An antibody Fv against an ECF-subfamily RNA polymerase sigma-70 factor from Bacteroidia

The surface this antibody covers is a mostly helical patch near the start of the target sequence, where leucines and a tyrosine lie among charged and polar side chains. The target is a Bacteroidia RNA polymerase sigma-70 factor of the ECF subfamily, possibly just one domain of it.

Target sequence: MTTMQFNDRLLGLQDKLLYFALSLTANDEDARDLLQETILKALTYRKQFTANTNFKAWVFTIMKNTFINNYRRNQKTRNTFDGNEDAAGGL

Starting antibody: VH: QVQLVQSGAEVKKPGASVKVSCKASGYTFTTHDIHWVRQAPGQGLEWVGWISAYDGDTFYAQKFRGRVTMTRDTSISTAYMELSRLRSDDTAVYYCARGLGLGYSHSFAYWGRGTLVTVSS VL: QAVLTQPPSVSGAPGQRVTISCTGSSSNPGLRTSVHWYQQLPGTAPKLLIYGNNKRPSGVPDRFSGSKSGTSASLAITGLQAEDEADYYCQSLDIRLRVHVFGGGTQLTVL

Modelled complex:
Amino acid sequence: MTTMQFNDRLLGLQDKLLYFALSLTANDEDARDLLQETILKALTYRKQFTANTNFKAWVFTIMKNTFINNYRRNQKTRNTFDGNEDAAGGL
Amino acid sequence: QVQLVQSGAEVKKPGASVKVSCKASGYTFTTHDIHWVRQAPGQGLEWVGWISAYDGDTFYAQKFRGRVTMTRDTSISTAYMELSRLRSDDTAVYYCARGLGLGYSHSFAYWGRGTLVTVSS
Amino acid sequence: QAVLTQPPSVSGAPGQRVTISCTGSSSNPGLRTSVHWYQQLPGTAPKLLIYGNNKRPSGVPDRFSGSKSGTSASLAITGLQAEDEADYYCQSLDIRLRVHVFGGGTQLTVL
């Protein structure tokens, strides 16, 4: 699969990925950040994608894992502060 | 330059079906969903649904489920909306639209000129 | 189908400032996603005027501006001109219903 073919397939999922990001984050700015991070990771890990496997599932897994890692990181930050991060943080 | 060119006006009787086309140019057709939005005379805008130009997946507003079918033909960069069992209150201009893309896919930056569908006895 | 709430009409004299409000529906009362605005001149397709609450596409003059508080959005038009006479629609995604929702529209009259 050429670089152009890969990029076109990835962009063909951008609208579905935005809906999924919104469902995960419930926040428009966070969803855009998650989408951007997912696209960057997909481009970065392009060579790990096995041709003739489910490309959509591979990209959606990247987004889901990215979200879980971001959520886990944010929960750590909240749990190590005595509540003041809740006043500064948001969805 | 992105363009969405729609098929011409249609006159139909109640109970018939109509199929409106939307031919895209100026971008890679498969990279953006096509949305359909209608506007009855003197009324506001009403979202009908979207189709993925990439894989043909669809999502319809509840009001239209069971009566609307959206398809596309990637070989000619064209999306279609078919509405069946037409009623007089389906008389409207039907627009196709495309979003800006990426994180702004839900802001409709590009519109066809619209296709007037008139349903009368 | 859900509809965002806009005033049915607003008016202003040339050079004045007008605002058009947009508030959520019963299923999306806080407008949880970005709000986009469209201008529709008589007999034409809608034109994207503001996206992402407050961003202008290329070619839209800076006298058009958008803003959003957590429960409502507003379109402001300063330096009102005769060619601004049009219908204006807000739009957002209702995440819960997974549908795109337009406002009822606001008819702007330039006096």

Numbering is sequential along each chain and follows no antibody scheme. Antibody residues are marked heavy or light. The structures are predictions, and every outcome is computed from them rather than measured. Each trial is compared with the parent sequence, meaning the best design up to that point.

1. Heavy Thr30Arg + Gly103Val alters two marginal contacts: the CDR-H1 threonine grazes target Gly12, and the CDR-H3 glycine brushes target Leu18, Arg32 and Leu35. The pair ranks far worse. The antibody can no longer be placed reliably, perhaps because a branched valine crowds the target helices, though this trial alone cannot separate the edits.

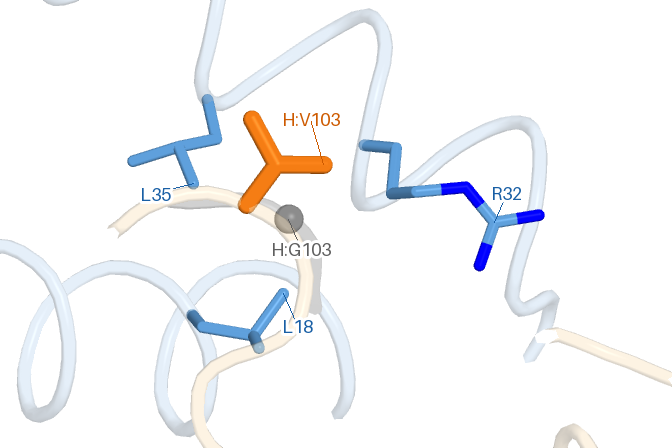
Heavy Gly103Val laid onto the earlier pose, with the old residue gray, the new side chain orange, and target Leu18, Arg32 and Leu35 blue. Dashes in these pictures mark polar contacts in a single prediction; the text goes by what most predictions agree on, which may be fewer bonds.

2. Heavy Thr30Arg now comes alone, replacing the threonine beside target Gly12. It is predicted to be harmless but brings no gain, so the parent sequence stays. Arginine also only skims Gly12, which points to the valine as the likely problem in trial 1.

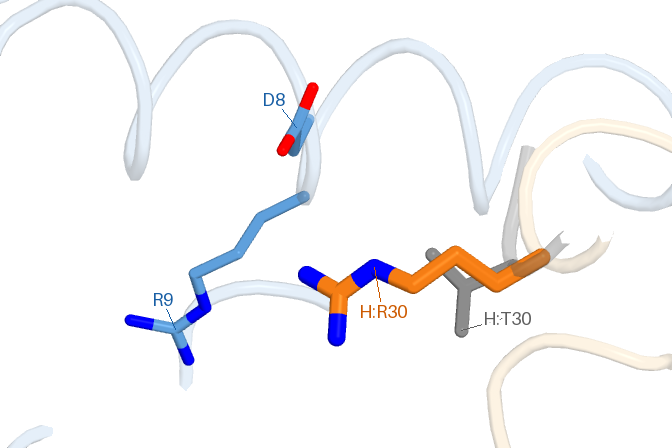
Heavy Thr30Arg with target Asp8 and Arg9.

3. In CDR-H2, heavy Ser52Tyr replaces a serine that hydrogen-bonds to target Lys16. The modelled interaction gets much weaker. No dependable pose emerges, and a reasonable guess is that the ring cannot fit where the small hydroxyl sits.

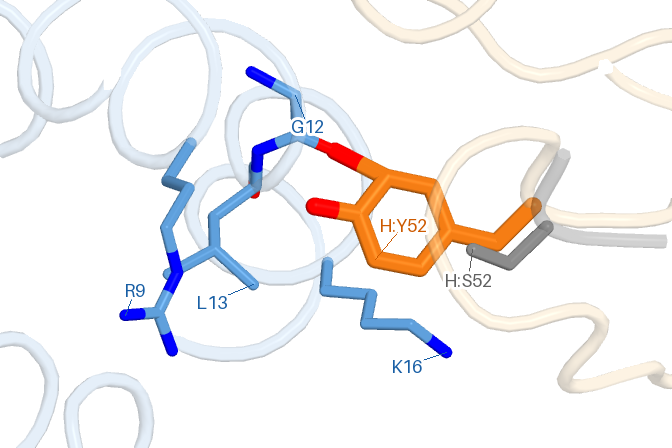
Heavy Ser52Tyr with target Arg9, Gly12, Leu13 and Lys16.

4. Heavy Tyr104Lys removes a CDR-H3 ring that lies against target Arg32. This is computed to be unfavorable, and the pose becomes uncertain. An aromatic face is a good partner for arginine, whereas lysine probably brings charge repulsion.

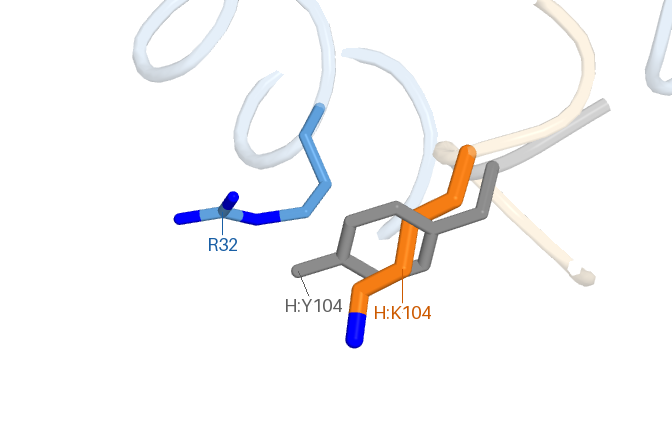
Heavy Tyr104Lys with target Arg32.

5. Heavy Gly103Ser + Ser105Ile changes the glycine near target Leu18, Arg32 and Leu35, along with a serine that hydrogen-bonds to target Asp15. The variant ranks worse and has no trustworthy placement. Isoleucine's side chain cannot make that bond, and heavy 103 may lack room even for serine, so either edit could be responsible.

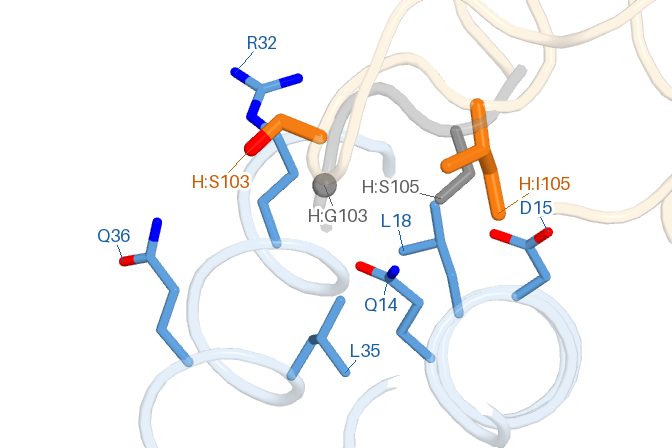
Heavy Gly103Ser + Ser105Ile with target Gln14, Asp15, Leu18, Arg32, Leu35 and Gln36.

6. Heavy Thr31Met + Tyr54Glu spans CDR-H1 and CDR-H2. The threonine rests on target Leu11 and has a backbone hydrogen bond with Gln14, while the tyrosine covers target Arg9 and Gly12 and hydrogen-bonds to the arginine. Together the edits are predicted to be harmful. Without a reliable structure, the contacts cannot say why.

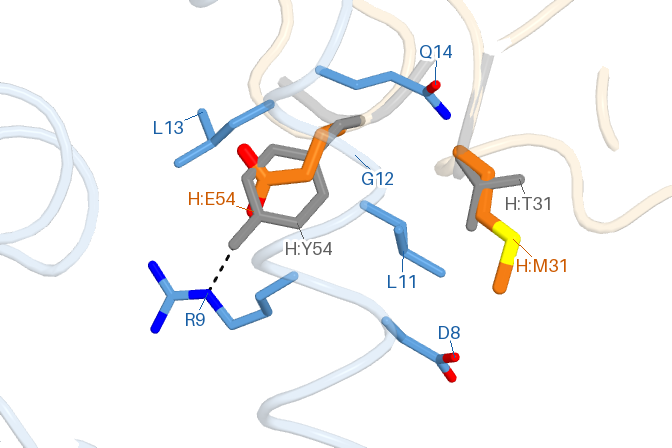
Heavy Thr31Met + Tyr54Glu with target Asp8, Arg9, Leu11, Gly12, Leu13 and Gln14.

7. Heavy Thr31His replaces the same threonine next to target Leu11 and Gln14. The modelled interaction gets stronger, and this becomes the parent sequence. Histidine keeps both contacts and adds a hydrogen bond to target Asp8, probably because its ring carries a donor farther out than threonine can.

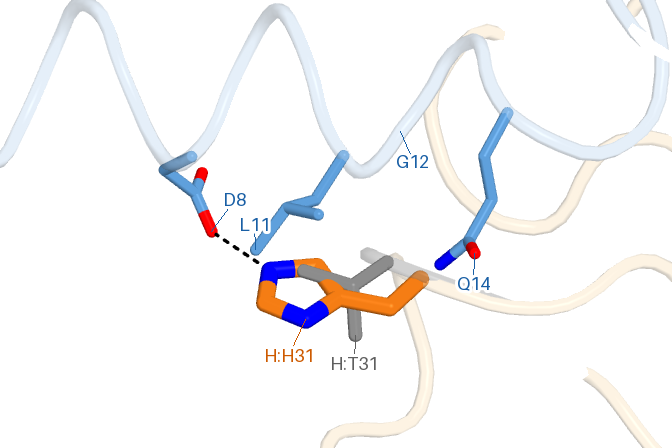
Heavy Thr31His with target Asp8, Leu11, Gly12 and Gln14.

8. Heavy Gly103Lys puts a long, charged side chain where glycine lightly meets target Leu18, Arg32 and Leu35. It ranks far worse, leaving the pose unresolved. Repulsion from target Arg32 may contribute, but tight space or a need for glycine's backbone freedom would also cover the valine and serine variants.

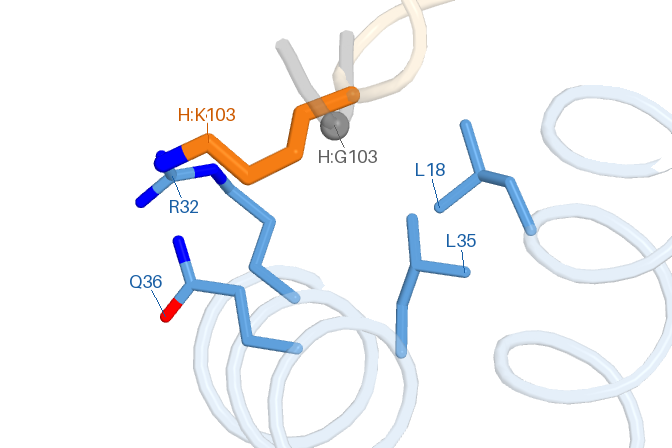
Heavy Gly103Lys laid onto the earlier pose, with target Leu18, Arg32, Leu35 and Gln36.

9. Heavy His31Asn exchanges the ring that contacts target Asp8 and Leu11 for an amide. The edit is computed to be strongly unfavorable, and no clear complex results. Asparagine can donate hydrogen bonds too, so histidine's reach and shape presumably matter beyond its polarity.

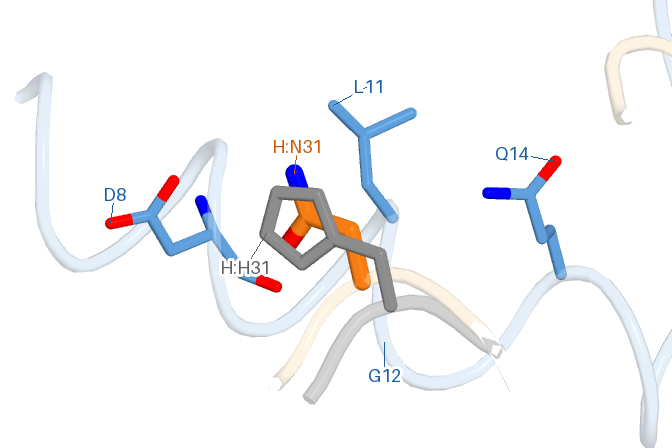
Heavy His31Asn with target Asp8, Leu11, Gly12 and Gln14.

10. In CDR-L3, light His100Phe replaces a histidine that both touches and hydrogen-bonds to target Tyr19. The design ranks worse. Phenylalanine makes no steady target contact. Heavy Trp50 and His106 gain contacts with target Asp15, and heavy Tyr54 gains a hydrogen bond to target Arg9, but these apparently do not compensate for what is lost at Tyr19.

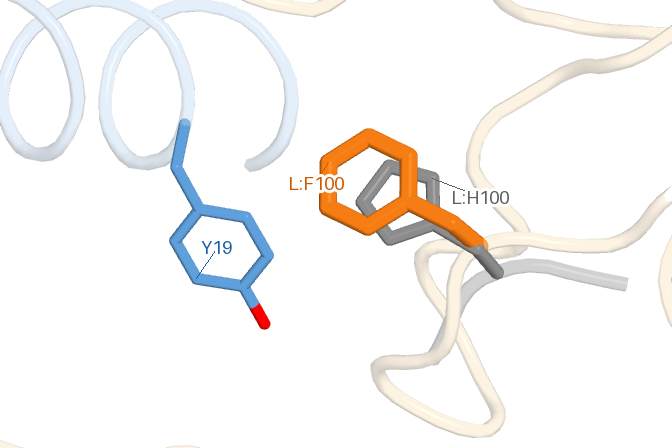
Light His100Phe with target Tyr19.

11. Light Ser34Arg changes a CDR-L1 serine that holds target Asp28 through backbone and side-chain hydrogen bonds. The modelled interaction gets much weaker, and the placement is doubtful. Although arginine complements the charge, it is probably too long for this close approach, and target Arg32 is nearby.

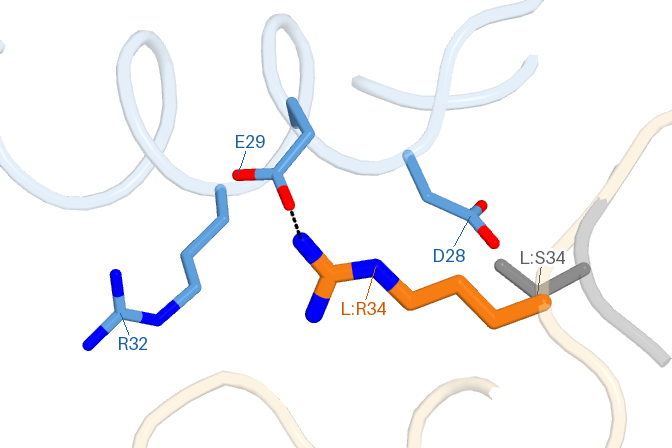
Light Ser34Arg with target Asp28, Glu29 and Arg32.

12. Heavy Tyr104Arg + light His100Val replaces the ring against target Arg32 and the histidine bonded to target Tyr19. The combination is predicted to be very harmful. There is no firm pose to inspect, but both positions have resisted other substitutions, and the losses may add up.

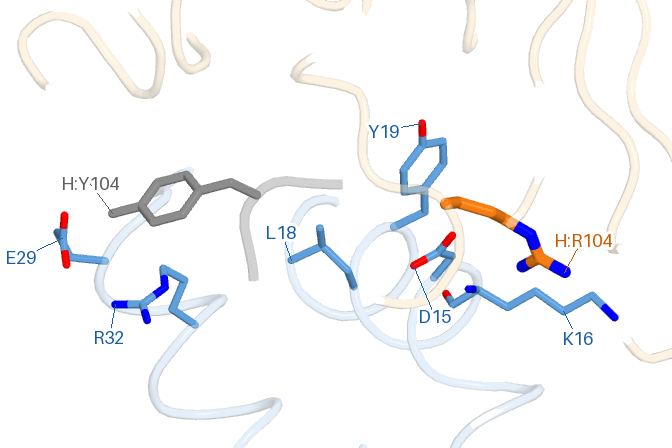
Heavy Tyr104Arg laid onto the earlier pose, with target Asp15, Lys16, Leu18, Tyr19, Glu29 and Arg32.

13. Heavy Asp55Thr + Asp57Gly neutralizes two CDR-H2 acids. The first forms a salt bridge with target Lys16, and the second leans on that lysine while pairing with target Lys56. This variant ranks far worse and cannot be positioned with confidence. Lost charge pairing is the likely cause, though each edit's share is unknown.

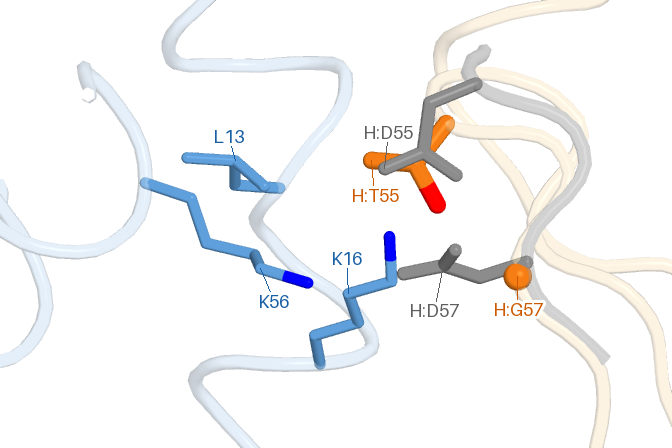
Heavy Asp55Thr + Asp57Gly laid onto the earlier pose, with target Leu13, Lys16 and Lys56.

14. Light Gly30Arg + Leu31Gly changes two CDR-L1 residues that have no consistent contact with the target. The pair is computed to be favorable, and both edits join the parent sequence. Light Arg30 still finds no steady partner, and light Gly31 only grazes target Ala26. These contacts do not explain the gain; a change in loop shape is one possibility.

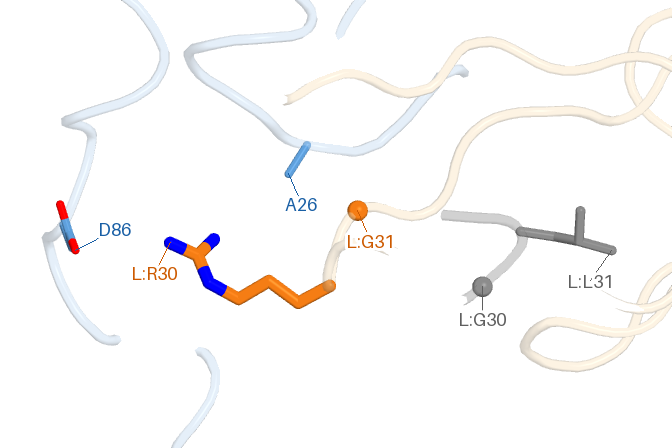
Light Gly30Arg + Leu31Gly, with the old antibody laid onto the new pose and target Ala26 and Asp86 drawn.

15. Heavy Tyr54Ala trims away the ring lying over target Arg9 and Gly12. The design ranks about the same, and the parent sequence keeps tyrosine. Alanine retains only the Gly12 contact, suggesting that the ring's contact with Arg9 adds little here.

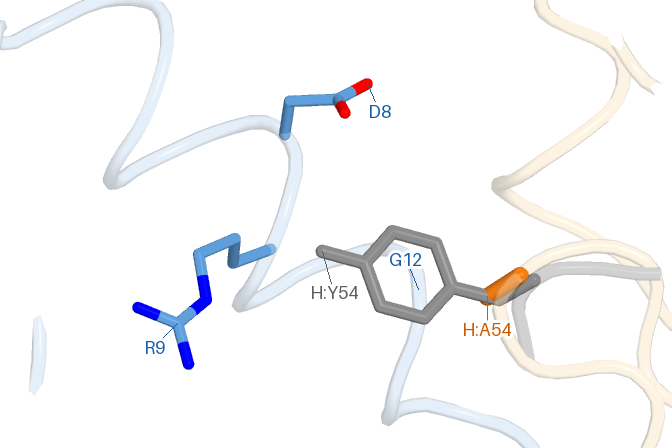
Heavy Tyr54Ala with target Asp8, Arg9 and Gly12.

16. Heavy Thr30Arg + Ser105Asn replaces the threonine now skimming target Asp8 and Gly12 and the serine bonded to target Asp15. The edits are predicted to be helpful, and both are carried forward. Heavy Arg30 lies against target Asp8 in a salt bridge, while heavy Asn105 hydrogen-bonds to target Gln14 and Asp15 and nestles against Asp15 and Leu18. Elsewhere, heavy Leu102 gains a backbone hydrogen bond with target Gln36, and heavy His106 bonds to target Tyr19. Heavy Ser52 loses its bond to target Lys16, and heavy Tyr54 and Asp57 lose some packing. The richer polar network plausibly explains the gain. Neither edit can take sole credit, since the neutral result for arginine in trial 2 comes from a different parent sequence.

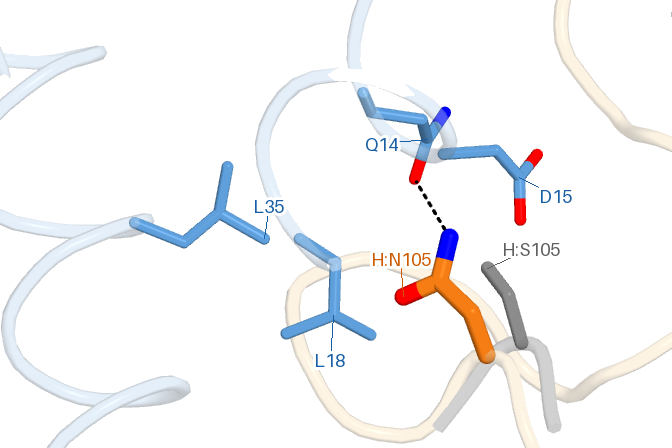
Heavy Ser105Asn with target Gln14, Asp15, Leu18 and Leu35.

17. Heavy His31Thr restores the starting residue in place of a histidine that touches target Asp8 and Leu11 and hydrogen-bonds to Asp8. The modelled interaction gets much weaker, so histidine stays. Threonine keeps the Leu11 contact and the backbone bond with target Gln14 but loses Asp8, suggesting that this contact matters even with heavy Arg30 alongside.

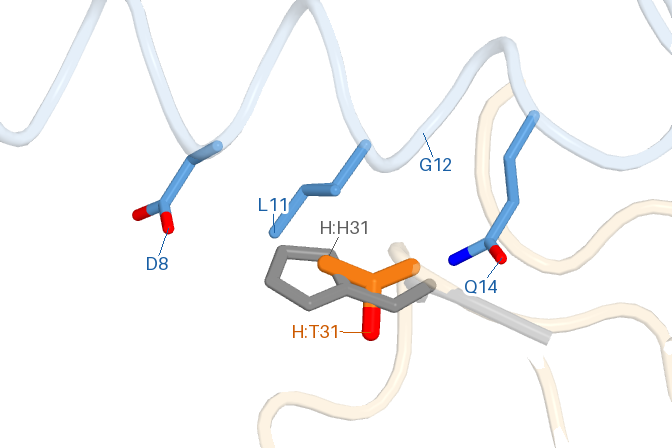
Heavy His31Thr with target Asp8, Leu11, Gly12 and Gln14.

The best design is the one from trial 16, carrying heavy Thr30Arg + Thr31His + Ser105Asn and light Gly30Arg + Leu31Gly. It ranks far better than the starting antibody, and its interface is predicted with confidence.

Final antibody: VH: QVQLVQSGAEVKKPGASVKVSCKASGYTFRHHDIHWVRQAPGQGLEWVGWISAYDGDTFYAQKFRGRVTMTRDTSISTAYMELSRLRSDDTAVYYCARGLGLGYNHSFAYWGRGTLVTVSS VL: QAVLTQPPSVSGAPGQRVTISCTGSSSNPRGRTSVHWYQQLPGTAPKLLIYGNNKRPSGVPDRFSGSKSGTSASLAITGLQAEDEADYYCQSLDIRLRVHVFGGGTQLTVL

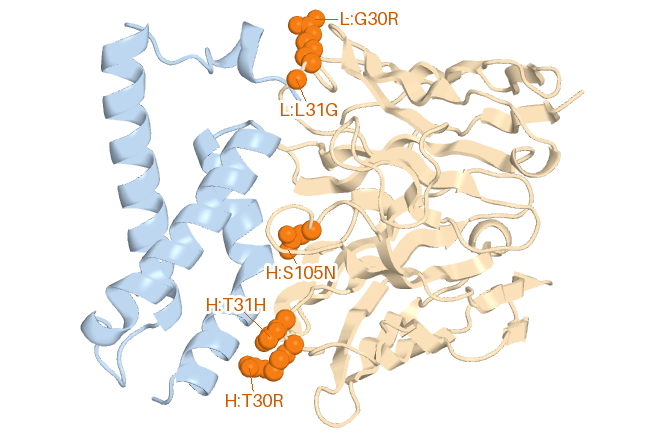
The whole final complex, with the target pale blue, the antibody pale orange, and side chains that differ from the start as orange spheres.

The predictions favor a binder that meets this target's polar groups with side chains of matching reach. The clearest case is histidine at heavy 31, spanning target Asp8 and Leu11, where threonine and asparagine both rank worse. Arginine at heavy 30 for target Asp8 and asparagine at heavy 105 for target Gln14 and Asp15 are favored as a pair. So are light Arg30 and Gly31, for reasons that remain unclear.

Around these, the models favor keeping the acids at heavy 55 and 57 facing target Lys16, an aromatic ring at heavy 104 against target Arg32, and a small hydrogen-bonding residue at light 34 for target Asp28. Target Tyr19 is best served by a polar ring at light 100, and is also surrounded by heavy Trp50, heavy His106 and light Leu93, which no trial varies. The ring at heavy 54 appears dispensable. The predictions argue against replacing heavy Gly103, putting bulky residues at heavy 52 or light 34, placing positive charge beside target Arg32, and trading hydrogen-bonding side chains for purely hydrophobic ones.